The target was a DUF7508 domain-containing protein from Alphaproteobacteria.

Target sequence: MSGLGIREAWRPFNQEAISELSAVLGVYEIGNSTGETLRIGYAGGRSLFGLRSELVDLLNASVPDGCCFRVECNMQYMSRWKELLMDHVARHGSIPPLNPPEDATNIGQLGQRVRGEQL

Starting nanobody (the binder, numbered sequentially rather than by an antibody scheme): EVQLVESGGGLVQPGGSLRLSCAASGYTFSKYDHGWYRQAPGKGREFVAAIDTLLFTRYADSVKGRFTISRDNSKNTVYLQMNSLRAEDTAVYYCAADIRLGRRELYWGQGTQVTVSS

Here is the predicted structure of the unmutated complex.
């Protein structure tokens, strides 16, 4: 099991759980009912409430029933997001299924060189 | 299209109070988070307060306990009640809306001047 992942326990993905979050910047994961990662994302300084706002947006979009989420406060959210996403690709061969497809293009342009090169 | 119009600024003595209003149009106000920022002469724009769609609020440390943000969805308006004003609160105050129309971006009003001077 990787030590690179988000260490918080999964929470049910619903409005009550999101309402308990403080307004912090960082990264999040959405998982299905069996703990498989469906999406890896971040909330940066363009958001008034950070992870709360990002998770509210996702809850209002089409997400399968029974999903869960977890978060990590991290001011270096872009680097952390890329780390989590590249680790997921290394383990599973693709980006999470609910990530925007352009995330795979970004990883393809940068992430494929990380294994054998300094970036 | 998206418009935010601030009002209620002015000249006030230290210890005084002002209430800023921000009237919004061009989007569904109740669906989005709102906030206030300010910019003093020679400084960058800094966060003051924000309120989300669930009425959760947050404040900069420098204004906590003195300023109160609120919203009225029936009037498409966000407010900033400013009490116990100090000279260092002198700034242009900007309303911000966190609107997600394809792309997450803060939308800004034109600002209203608040001057705290004896």
């Amino acid at each position: 099991m990787s030590g690179l992942g988000i260490r918080e326990a999964w929470r049910p993905f619903n409005q009550e759980a999101i309402s308990e979050l403080s307004a912090v910047l960082g990264v999040y994961e959405i998982g299905n009912s069996t703990g498989e990662t469906l999406r890896i994302g971040y909330a940066g300084g363009r958001s008034l409430f950070g992870l709360r706002s990002e998770l509210v947006d996702l809850l209002n979009a089409s997400v399968p029933d029974g999903c869960c989420f977890r978060v990590e406060c991290n001011m270096q959210y872009m680097s952390r997001w890329k780390e989590l996403l590249m680790d997921h690709v290394a383990r599973h061969g693709s980006i999470p299924p609910l990530n925007p497809p352009e995330d795979a293009t970004n990883i393809g342009q940068l992430g494929q060189r990380v294994r054998g090169e300094q970036l | 299209e998206v418009q935010l119009v601030e009002s209620g600024g002015g000249l006030v003595q230290p210890g005084g109070s002002l209430r800023l209003s921000c009237a919004a149009s061009g989007y569904t106000f109740s669906k989005y988070d709102h906030g206030w920022y300010r910019q003093a002469p020679g400084k960058g724009r800094e966060f003051v307060a924000a309120i989300d769609t669930l009425l959760f609020t947050r404040y900069a440390d420098s204004v906590k306990g003195r300023f109160t943000i609120s919203r009225d969805n029936s009037k498409n308006t966000v407010y900033l009640q400013m009490n116990s004003l100090r000279a260092e609160d002198t700034a242009v105050y900007y309303c911000a809306a966190d609107i997600r129309l394809g792309r997450r971006e803060l939308y800004w009003g034109q600002g209203t001047q608040v001057t705290v001077s004896s």

Every verdict on binding here rests on predicted structures, so both structures and outcomes were computed, not measured.

The first variant made the substitution R100->F in the binder's CDR3, where the arginine lay against target D57 and formed a salt bridge with it. This was predicted to be damaging, and the starting sequence remained the working design. The variant could not be placed reliably on the target, probably because an uncharged ring cannot pair with a carboxylate.

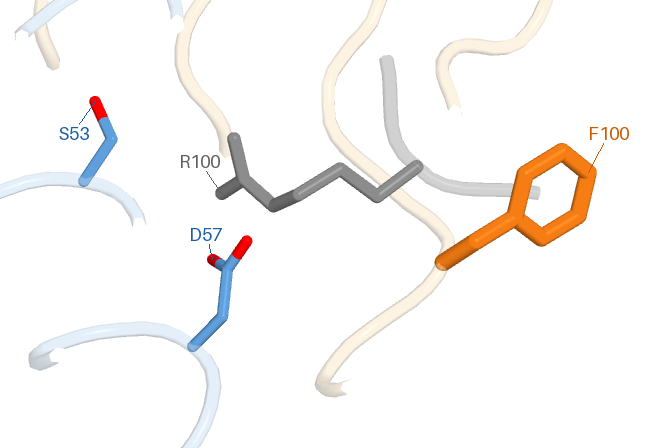
R100->F near target S53 and D57, with the old side chain gray, the new one orange and target residues blue. Here and below, any dashes link polar atoms that lie close in one sampled model; some don't hold up in repeat predictions, and the text doesn't count them.

Next came F56->Y and R58->E in CDR2. Binder F56 rested against target F49 and R52, while R58 touched target A23 and F49 and hydrogen-bonded to the backbone of target L48. The pair brought a large predicted loss and was dropped. No dependable binding mode emerged. Glutamate cannot donate a hydrogen bond as arginine does, which was a plausible cause, although the added tyrosine hydroxyl may also have mattered.

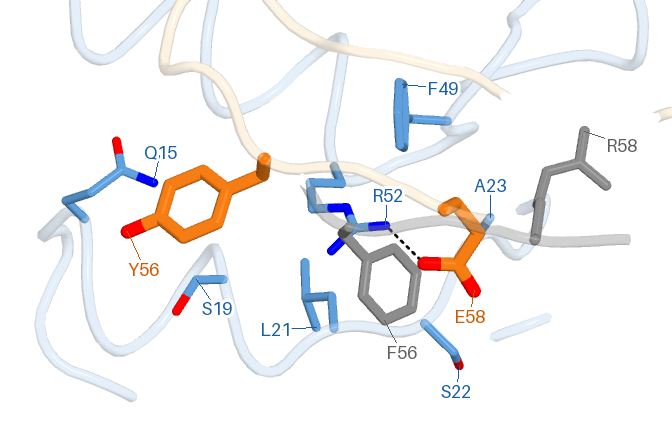
F56->Y and R58->E with target residues including A23, F49 and R52.

L54->N replaced a CDR2 leucine that leaned on Q15 and S19 in a target helix. It was predicted to be tolerated, leaving the working design unchanged. The asparagine only grazed target Q15, which suggested that the leucine's contacts contributed little at this stage.

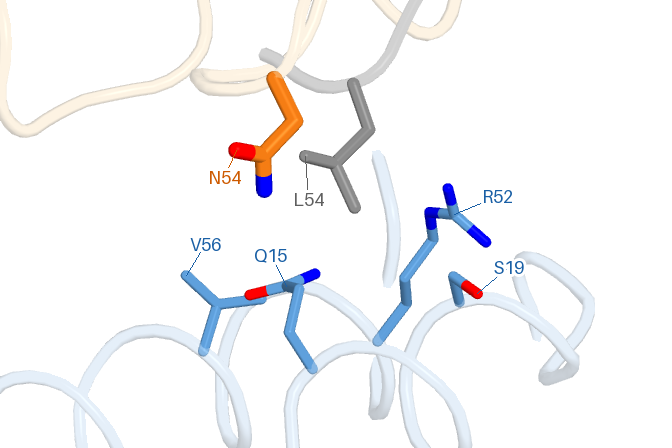
L54->N with target Q15, S19, R52 and V56.

D52->E and L54->I were tested together. Binder D52 sat against target F49 and made a salt bridge with target R52, and L54 met target Q15 and S19. A predicted loss followed, so neither was kept. The complex was too uncertain to read. Both substitutions preserved chemical character, so shape was the likely problem, whether the longer acid or the branching of isoleucine near the backbone.

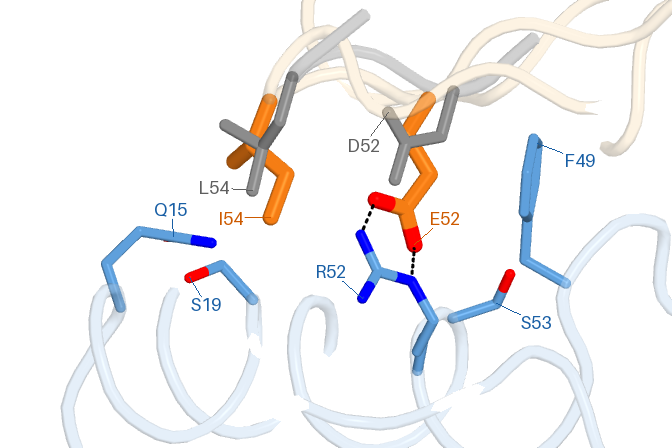
D52->E and L54->I with target Q15, S19, F49, R52 and S53.

I51->L altered a CDR2 residue that only brushed target F49. This was predicted to be advantageous and became the working design. Leucine made equally little contact, so the interface did not explain the gain, though an effect on how the loop sat was possible.

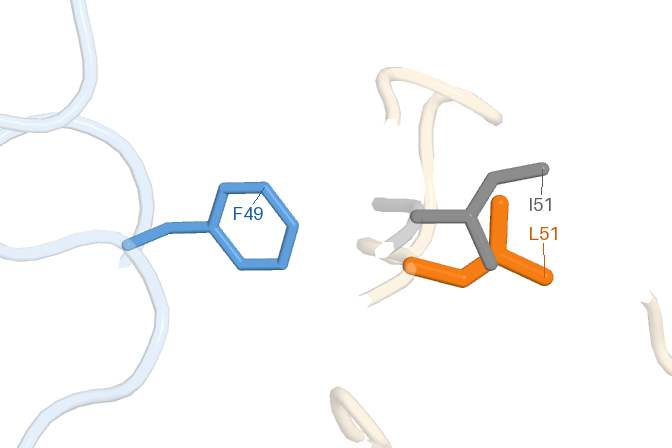
I51->L beside target F49.

R58->T shortened the binder side chain that reached target A23, F49 and the L48 backbone. The prediction was a loss, and arginine stayed. Threonine hardly met target A23 or F49 and made no hydrogen bond to L48, apparently being too short to span the gap.

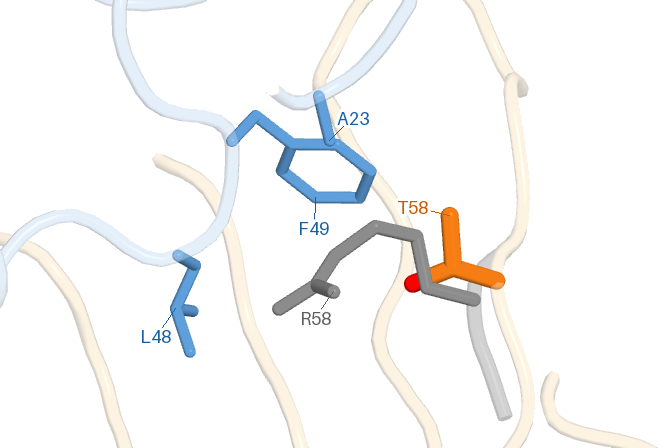
R58->T with target A23, L48 and F49.

The next variant combined F56->L in CDR2 with D98->N in CDR3. Binder F56 had lain against target F49 and R52, and D98 had touched target L48 and hydrogen-bonded to its backbone. Together they gave a predicted gain, and both entered the working design.

L56 retained the contact with target F49. N98 kept both interactions with target L48, and added contact with target S53 and a hydrogen bond to target E54. The binder also settled differently, bringing its K31 and Y32 against target N60 while giving up contacts with target Q15 and A23 and the salt bridge from its R100 to target D57. A neutral amide that can donate hydrogen bonds may have suited the area near target E54 better than an acid, but neither substitution was tested alone.

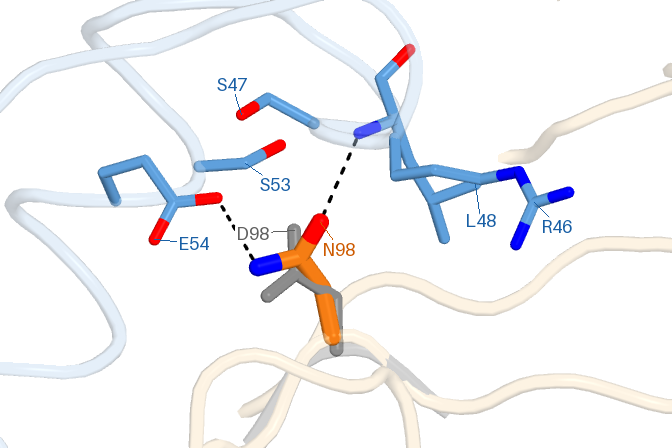
D98->N with target R46, S47, L48, S53 and E54, the old binder overlaid on the new pose.

G35->F put a large ring in CDR1, where glycine had made only marginal contact with target L48. It was predicted to be severely damaging and was discarded. No credible complex was obtained. There was probably too little room for the ring beside target L48 or within the binder itself.

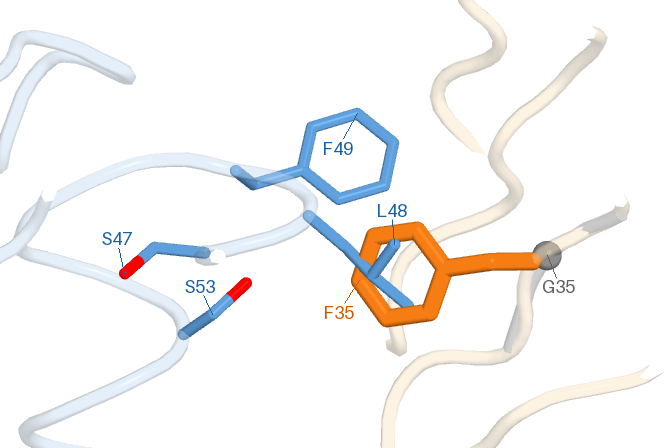
G35->F overlaid on the earlier pose, with target S47, L48, F49 and S53.

R58->Y and R100->F exchanged two binder arginines for aromatics. R58 bonded to the target's L48 backbone and touched its F49. R100 now made a salt bridge with target E54, hydrogen-bonded to the target's R46 backbone, and lay along target D57, bonding to it through its own backbone. The result was a large predicted loss, and both arginines were retained. The binder's position became uncertain. R100->F had already been unfavorable alone, and losing the R58 hydrogen bond may have compounded it.

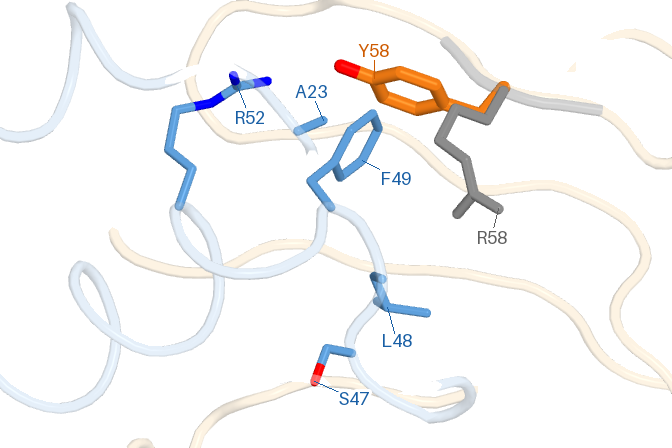
R58->Y overlaid on the earlier pose, with target A23, S47, L48, F49 and R52.

K31->R and Y32->N changed neighboring CDR1 residues that both touched target N60, with K31 also hydrogen-bonding to it through the backbone. The pair was predicted to be advantageous and was carried forward.

R31 only skimmed target D57 and N60, and N32 had no consistent partner. The binder repositioned, so that its D52 pressed against target R52 and its L54 against target Q15 and S19. Meanwhile binder D33, Y37 and N98 lost contact with target L48, R46 and S53, respectively. The benefit may have come indirectly from a better seating of CDR2, and it could not be assigned to either substitution.

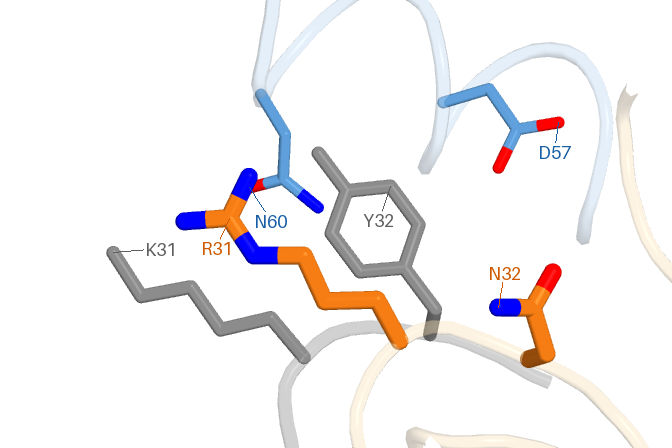
K31->R and Y32->N with target D57 and N60.

L51->I, which restored the original residue, was paired with E105->Y in CDR3. Binder L51 scarcely reached target F49, whereas E105 formed a salt bridge with target R46. This variant was predicted to be damaging and was set aside. I51 remained peripheral and Y105 found no lasting contact, although binder R104 gained a salt bridge with target E54. Either the missing charge pair with R46 or the reversal of an earlier gain could have been responsible.

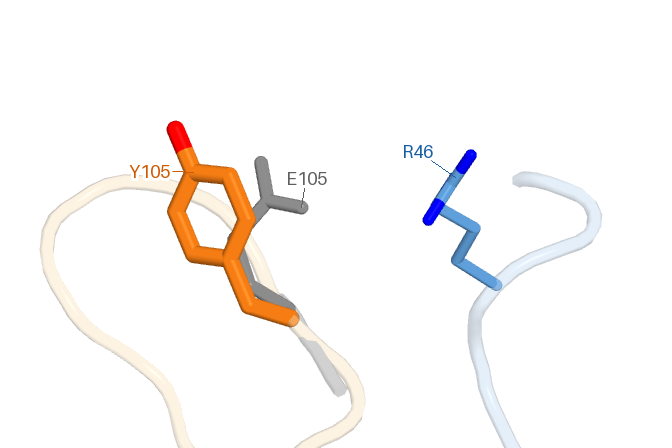
E105->Y beside target R46.

D52->T and R104->I each removed a binder charge. D52 touched target F49 and paired with target R52, while R104 in CDR3 paired with target D57. A large predicted loss ruled the variant out. It had no trustworthy placement, consistent with the removal of salt bridges from two different loops, though their separate importance was unresolved.

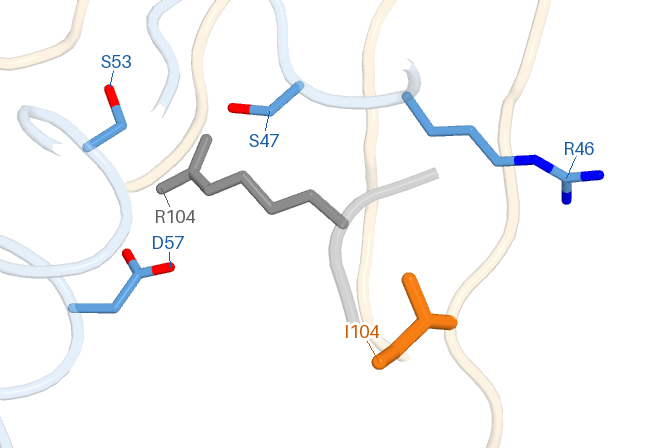
R104->I overlaid on the earlier pose, with target R46, S47, S53 and D57.

R58->K offered a different positive side chain at the binder position that contacted target F49 and the L48 backbone. It was predicted to be tolerated, with no clear change, so the working design kept arginine. Lysine preserved both interactions. Elsewhere, contacts appeared with target I18 and R46, while some with target L48 and R52 disappeared. Set beside threonine, this suggested that the position needed a long, flexible hydrogen-bond donor.

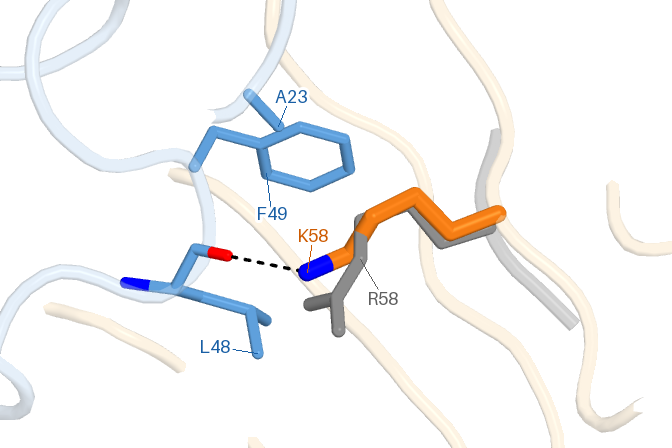
R58->K with target A23, L48 and F49.

D33->A and N98->A trimmed two polar binder residues. D33 in CDR1 touched target F49 and hydrogen-bonded to target S53. N98 lay against target S47 and L48 and bonded to the backbone at target R46 and L48. The combination was predicted to be strongly damaging and was not adopted.

A33 still touched target F49, and both alanines touched target L48, but the hydrogen bonds were gone. Binder R100 also lost its close fit against target D57. New contacts from binder R104 to target E54 and from L106 to target R46 did not compensate, suggesting that proximity was no substitute for those polar bonds.

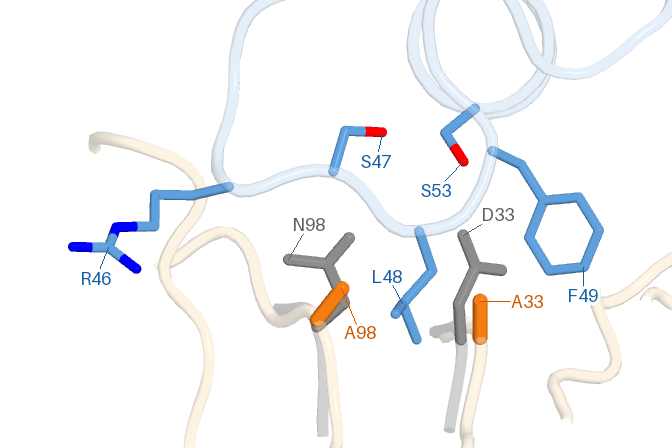
D33->A and N98->A with target R46, S47, L48, F49 and S53.

E105->F and L106->R changed the end of CDR3, where E105 paired with target R46 and L106 rested on target L48. The predicted loss was large, and the working design stood. F105 had no stable contact, and R106 only brushed target R46 and L48. Binder R104 gained a salt bridge with target E54, but contacts with target S47 and R52 loosened. The variant likely suffered from losing both a charge pair and a hydrophobic contact while placing a positive charge near target R46.

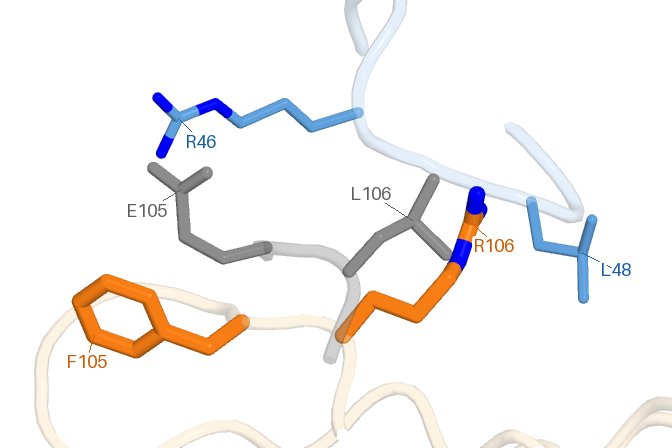
E105->F and L106->R with target R46 and L48.

D33->N swapped acid for amide at the binder position touching target F49 and bonding to target S53. This was predicted to be damaging, so aspartate stayed. Asparagine kept the F49 contact but lost the hydrogen bond. Since the two are similar in size, the carboxylate was probably the better acceptor for the serine hydroxyl.

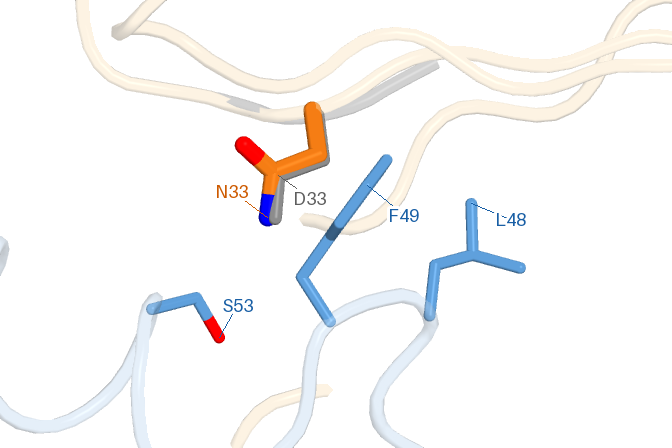
D33->N with target L48, F49 and S53.

A50->S and L54->G both fell in CDR2. Binder A50 sat against target F49, and L54 by now reached target Q15, S19, R52 and V56. The pair produced a large predicted loss and was rejected. No convincing arrangement was found. Serine may have been too polar beside the target's ring, or glycine may have left a gap and loosened the loop. The earlier tolerance of asparagine at 54 cautioned against assuming that leucine itself was essential.

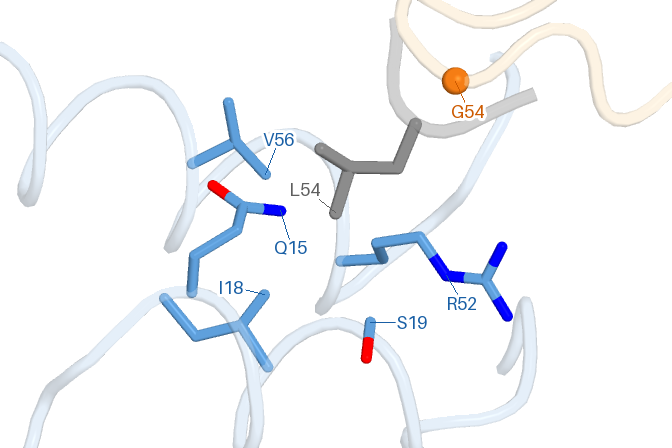
L54->G with target Q15, I18, S19, R52 and V56.

E105->Y was then tested alone, replacing the binder's salt-bridge partner for target R46. It came out as a predicted loss and was not kept. Tyrosine again made no persistent contact. With L51 left in place, this substitution was enough to do harm, most likely by removing the charge pair.

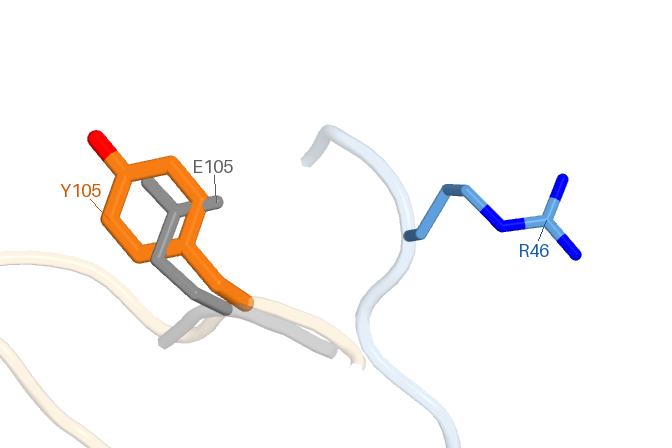
E105->Y as a single substitution beside target R46.

D33->S and G35->T modified CDR1, where D33 met target F49 and S53 and G35 lay just within reach of target L48. They were predicted to be very damaging, and neither was retained. The complex could not be modelled with confidence. Losing the carboxylate and crowding position 35 both fitted earlier results, but their effects could not be separated.

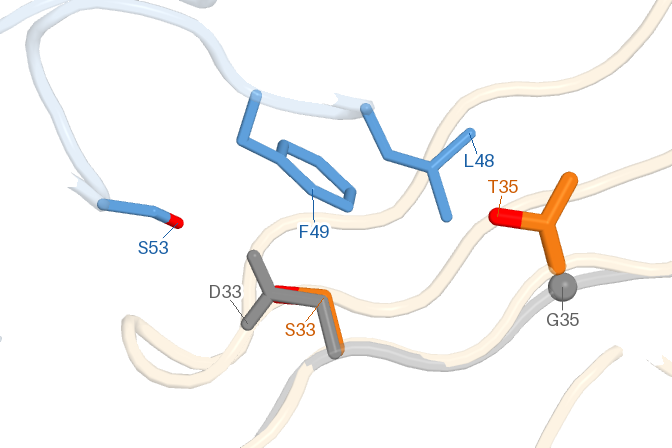
D33->S and G35->T overlaid on the earlier pose, with target L48, F49 and S53.

The best design overall carried K31->R, Y32->N, I51->L, F56->L and D98->N. It showed a large predicted gain over the start, with an interface modelled at moderate confidence.

Final sequence: EVQLVESGGGLVQPGGSLRLSCAASGYTFSRNDHGWYRQAPGKGREFVAALDTLLLTRYADSVKGRFTISRDNSKNTVYLQMNSLRAEDTAVYYCAANIRLGRRELYWGQGTQVTVSS

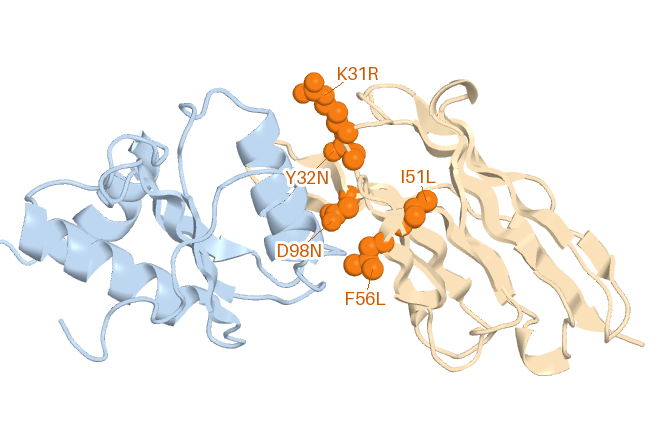
The final complex, with the target pale blue, the binder pale orange and side chains that differ from the start as orange spheres.

The predictions favored a binder that enclosed the target's L48 and F49 loop. Binder Y37 and L106 covered L48, while A50 and L56 gave F49 compact nonpolar neighbors. Polar anchors surrounded them: asparagine at binder 98 and arginine or lysine at 58 for the loop's backbone, and aspartate at 33 for target S53. Charges were best matched, with binder D52 facing target R52, E105 facing target R46, R100 facing target E54 and D57, and R104 facing target D57. Leucine at binder 51 was preferred despite making little contact.

The predictions disfavored aromatics in place of binder R100 or E105, a short side chain at 58, loss of the acid at 33 and bulk at 35. Support for the exact residues at binder 31, 32, 50, 52, 56, 98, 104 and 106 was less direct, because those positions were only ever changed in pairs.